Interviewer: How does a binder grip a largely greasy, helical surface, where small alanines sit among bulky leucine, isoleucine and phenylalanine side chains? That is the problem posed by the bacterial antitoxin igA-2.

The target is: MTAKTKFKSPAFEAIHSAASGLFSVDAIRQETMRNFDKACLNSVEDLQPVEIKALREKLNVSQPVFASYLNTSVSTVQKWESGIKRPSGLSLKLLSVVQKHGLKILV

The starting minibinder is: SEEEQREIDREAMGQVRIVRRGVRRVEARLARRGVPNAEALRKKLRERQPSLREVDAVAARVRRRRARARQ

Designer: Each step mutates the incumbent, the best design so far. Nothing here is made or measured; all structures and outcomes are predictions.

Interviewer: Do V19G, R29Q and S51R together damage the interface?

Designer: Yes, binding likely suffers badly. On binder helix 1, Val19 rests against target Ala18 and Phe36, and Arg29 hydrogen-bonds to target Val25's backbone. On helix 3, Ser51 meets target Ser17 and Ala18. The variant has no reliable placement, and no single mutation can be blamed.

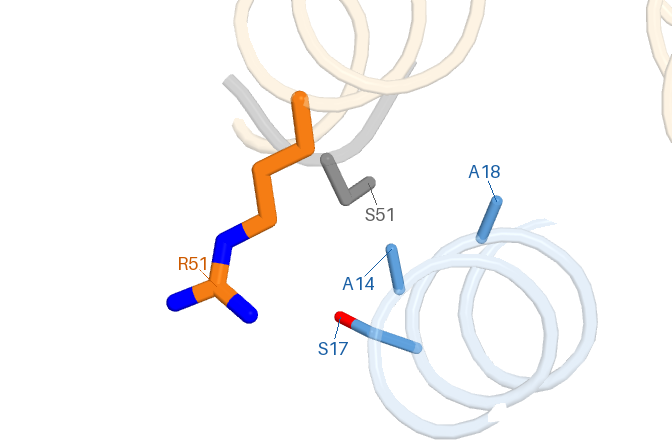
S51R overlaid on the earlier pose, with the old side chain gray, the new orange, and target Ala14, Ser17 and Ala18 blue. In every panel, a dashed line is a polar contact in that particular model; the text follows the consensus of the predictions, so the two can differ.

Interviewer: Does the V19T, L41M, K44Y, E54A variant lose or gain affinity?

Designer: It loses much of its predicted affinity and cannot be placed confidently. Helix 2's Leu41 and Lys44 normally cover target Val25, while binder Glu54 grazes target Ala14. Threonine may bring an unwelcome hydroxyl toward target Phe36, but that change isn't isolated.

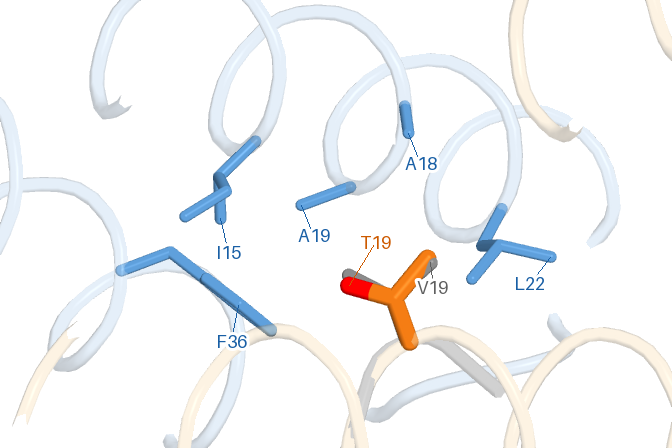
V19T overlaid on the earlier pose, near target Ala18, Leu22 and Phe36.

Interviewer: Does V55I give the target a stronger partner?

Designer: No, a weaker one is predicted. Helix 3's valine touches target Ile15. Isoleucine also reaches target Ala14, as binder Glu54 now does, so the contacts don't explain the loss.

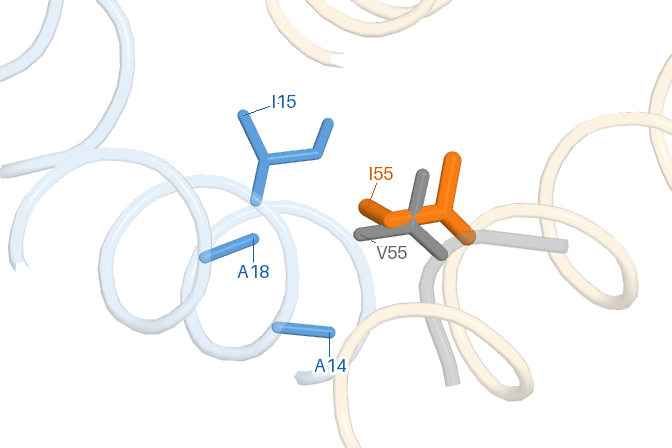
V55I with target Ala14, Ile15 and Ala18.

Interviewer: Do Q15I, V16P and R25Q impair binding?

Designer: Yes, modelled binding is severely impaired, with no dependable pose. In the incumbent, Gln15 lies against target Ile15, Phe36 and Ala39, Val16 meets target Ile15, and Arg25 brushes target Ala27. Proline may disrupt helix 1, though the other mutations could contribute.

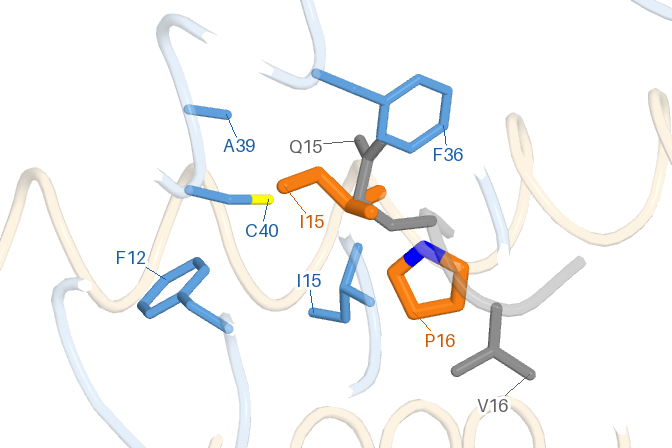
Q15I and V16P with target Phe12, Ile15 and Phe36.

Interviewer: Does G22Y damage the interface?

Designer: No, it likely benefits binding, and becomes the incumbent. Helix 1's Gly22 hardly reaches target Leu22 and Ala27, whereas tyrosine settles against target Ile28 and Thr32. Its ring probably covers surface that glycine leaves open.

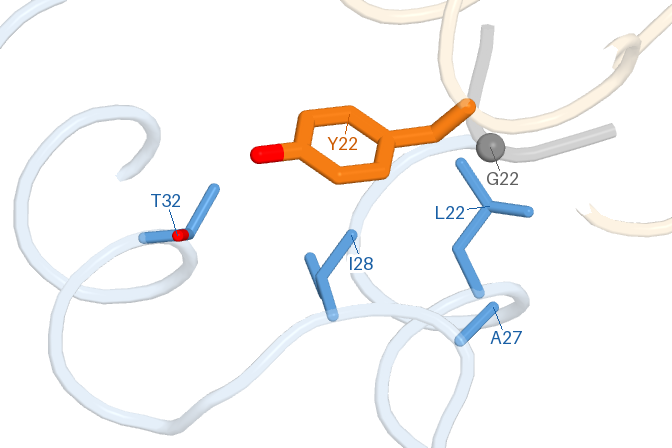
G22Y with target Leu22, Ala27, Ile28 and Thr32.

Interviewer: Is affinity lost or gained with V16M, I18W and V58F?

Designer: Predicted affinity drops sharply. The original side chains meet target Ile15, Phe36 and Ala11, respectively. All three replacements are larger, so crowding could explain why no convincing complex emerges.

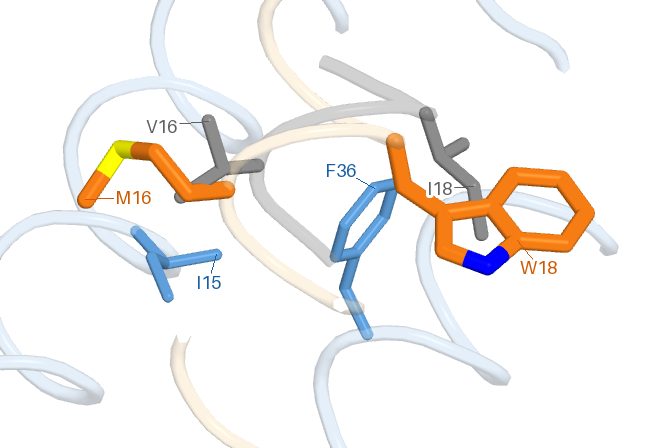
V16M and I18W with target Ile15 and Phe36.

Interviewer: Does I8Y make a stronger partner?

Designer: No, it is expected to be weaker. Early in helix 1, Ile8 skims target Phe12, while tyrosine leans on both target Lys8 and Phe12. That added contact leaves the decline unexplained.

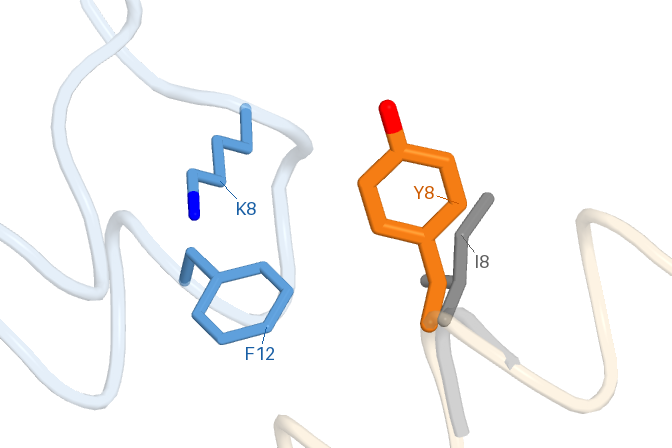
I8Y with target Lys8 and Phe12.

Interviewer: Does V16Q impair binding?

Designer: Yes, predicted binding is greatly impaired. Binder Val16 sits against target Ile15, which glutamine scarcely reaches. Trading a hydrophobic contact for a polar amide probably costs far more than binder Ile8 recovers by settling onto target Phe12.

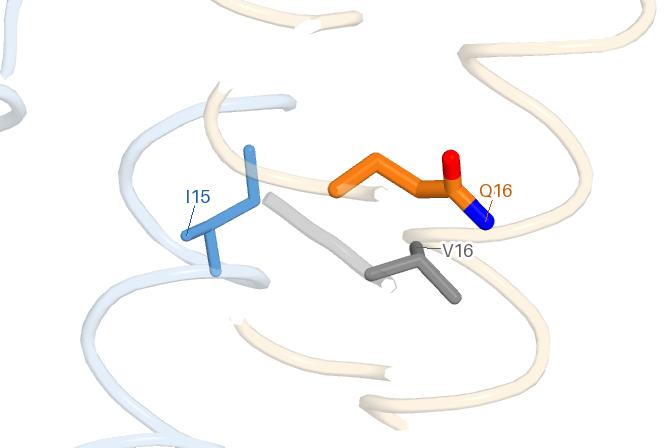
V16Q with target Ile15.

Interviewer: Do I18L, L41M, L45Y and L52E harm the interface?

Designer: Yes, binding likely suffers heavily, and the pose becomes uncertain. Beforehand, binder Ile18 and Leu41 meet target Phe36 and Val25, respectively. Binder Leu45 has no lasting contact, and Leu52 grazes target Ala18. A charge near that alanine may be unfavorable, but the four effects can't be separated.

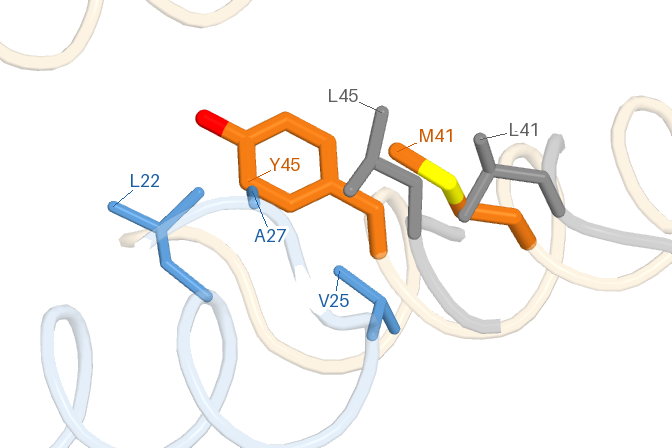
L41M and L45Y overlaid on the earlier pose, near target Leu22, Val25 and Ala27.

Interviewer: Does Q15L lose or gain affinity?

Designer: Neither, by prediction, so the incumbent stays. Leucine keeps glutamine's contacts and adds target Phe12, which binder Ile8 also engages. Binder Tyr22 loses target Thr32, perhaps offsetting those gains.

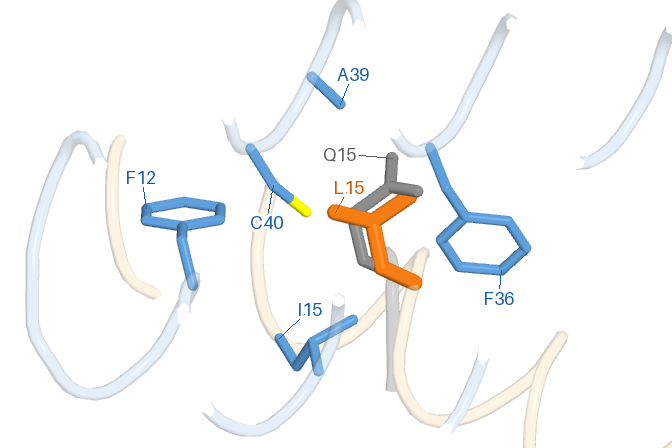
Q15L with target Phe12, Ile15, Phe36 and Ala39.

Interviewer: Does Q49N give the target a stronger partner?

Designer: No, a computed equivalent, which isn't kept. In a binder loop, Gln49 has no stable contact, whereas asparagine touches target Ala18 and hydrogen-bonds to its backbone. Binder Ser51 gains a hydrogen bond to target Ser17, and binder Val55 contact with target Ile15. However, binder Glu11 loses its salt bridge to target Lys8, and helix 2 releases target Val25.

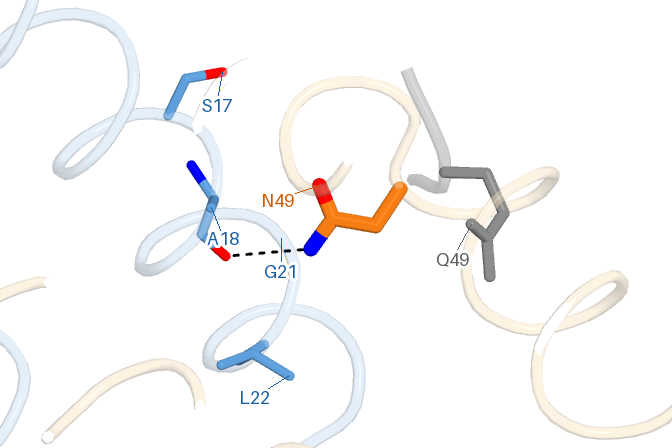
Q49N with target Ser17, Ala18, Gly21 and Leu22.

Interviewer: Does I18R impair binding?

Designer: No, modelled binding is left intact, though the incumbent keeps isoleucine. Both side chains lie against target Phe36, so arginine's hydrocarbon stem may substitute adequately.

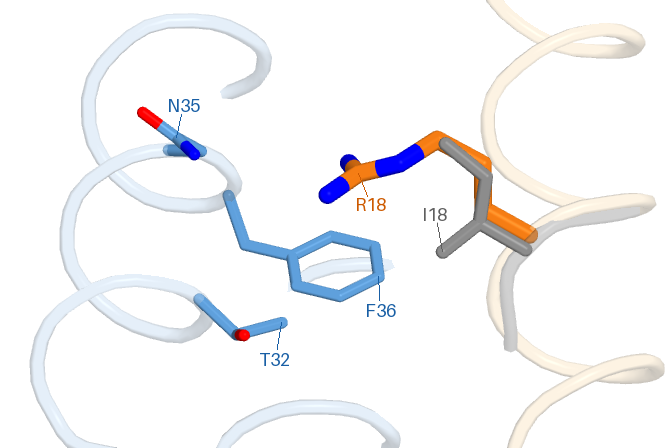
I18R with target Thr32, Asn35 and Phe36.

Interviewer: Do I8R, A12G and V58I damage the interface?

Designer: Yes, binding likely suffers greatly, with no trustworthy placement. In the incumbent, Ile8 grazes target Phe12, Ala12 rests on it, and Val58 meets target Ala11. Glycine removes a contacting methyl and may loosen helix 1, one possible cause among several.

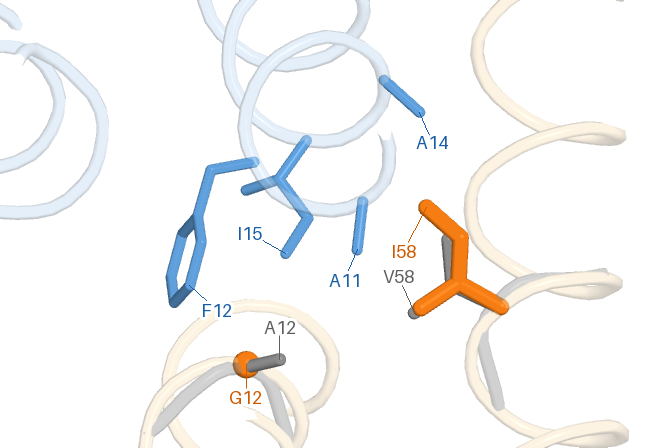
V58I and A12G overlaid on the earlier pose, near target Ala11, Phe12 and Ile15.

Interviewer: Does E54D lose or gain affinity?

Designer: Neither is predicted, and it isn't carried forward. Both acidic side chains only brush target Ala14. A new hydrogen bond from binder Arg48 to target Ser24 brings no evident advantage.

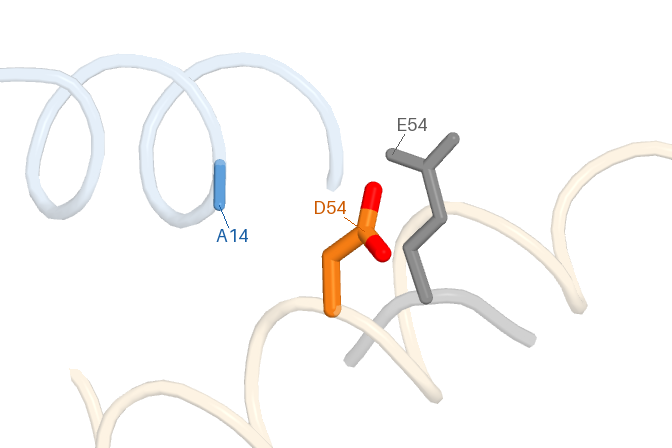
E54D with target Ala14.

Interviewer: Do I18T, L41A, L52K and E54D make a stronger partner?

Designer: No, a far weaker one is expected, with no clear pose. The side chains facing target Phe36 and Val25 shrink, and a charge arrives near target Ala18. Since E54D alone is neutral, suspicion falls on the other three.

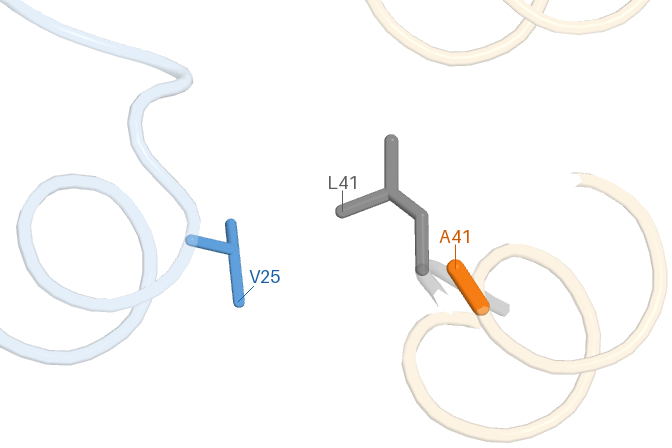
L41A overlaid on the earlier pose, near target Val25.

Interviewer: Do Q15L, Y22G and S51A impair binding?

Designer: No, they improve predicted binding, giving a new incumbent. Binder Leu15 adds target Phe12, Gly22 gives up target Ile28 and Thr32, and Ala51 keeps serine's contacts with target Ser17 and Ala18. Elsewhere in the binder, Ile8 gains target Phe12, and Val19 gains target Ala18 and Leu22. Its Glu11 loses the salt bridge, Val23 loses target Leu22, and Val26 loses target Ala27.

Replacing two polar groups may suit this greasy surface. Yet Q15L alone is neutral and Tyr22 helps in the earlier setting, so the credit belongs to the combination.

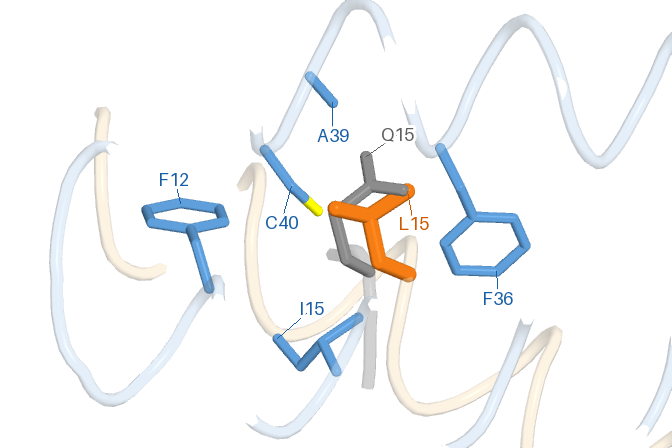
Q15L with target Phe12, Ile15, Phe36 and Ala39.

Interviewer: Do A12L, Q49N, R53Y and R61A damage the interface?

Designer: No, they likely benefit binding, and all are kept. Binder Leu12 extends alanine's contact with target Phe12 to target Ala11 and Ile15. Binder Asn49 again bonds to target Ala18's backbone. On helix 3, position 53 makes no steady contact either way, and position 61 loses a faint one with target Ala11.

The binder's Glu11 salt bridge and Val23 contact return, and its Arg29 gains a hydrogen bond to target Asp26's backbone. Binder Val19 leaves target Ala18, and helix 2 leaves target Val25. Leucine's wider hydrophobic reach plausibly helps, but isn't isolated.

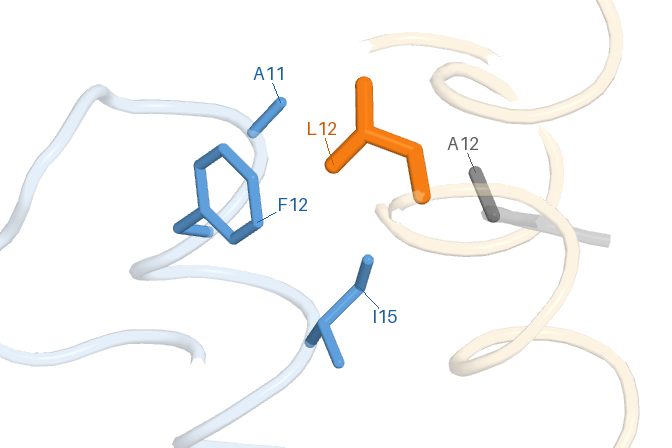
A12L with target Ala11, Phe12 and Ile15.

Interviewer: Which design is best overall?

Designer: This incumbent, carrying A12L, Q15L, Q49N, S51A, R53Y and R61A. It is predicted to bind far better than the start, with a confidently modelled interface.

Its sequence is: SEEEQREIDRELMGLVRIVRRGVRRVEARLARRGVPNAEALRKKLRERNPALYEVDAVAAAVRRRRARARQ

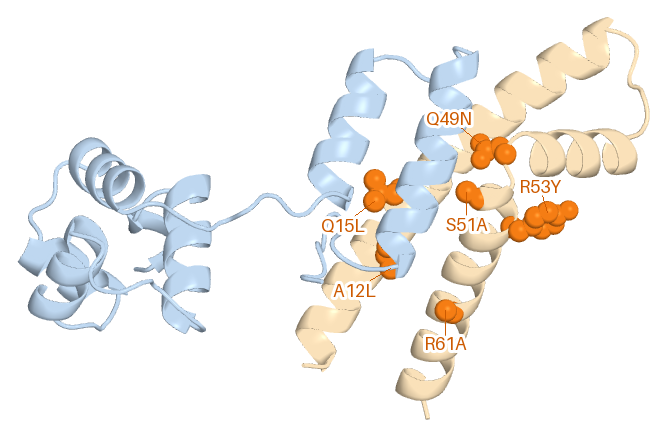
The final complex, with the target pale blue, the binder pale orange, and side chains differing from the start as orange spheres.

Interviewer: What does this target want from a binder?

Designer: The predictions favor a hydrophobic face on helix 1, with Ile8, Leu12, Leu15, Val16, Ile18, Val19 and Val23 covering the target's Phe12, Ile15, Leu22 and Phe36. Binder position 18 also accepts arginine, and position 15 glutamine. On helix 3, Ala51, Leu52, Val55 and Val58 supply small to medium nonpolar side chains against the target's Ala11, Ile15 and Ala18. Polar contacts border this core: binder Glu11 pairs with target Lys8, while binder Arg25, Arg29 and Asn49 hydrogen-bond to the target's backbone.

The predictions disfavor glutamine at binder position 16, tyrosine at 8 and isoleucine at 55. Less certainly, because those mutations come in groups, they argue against putting proline or glycine into the contact face, enlarging several of its side chains at once, or placing a charge at 52. More contact alone doesn't ensure better predicted binding.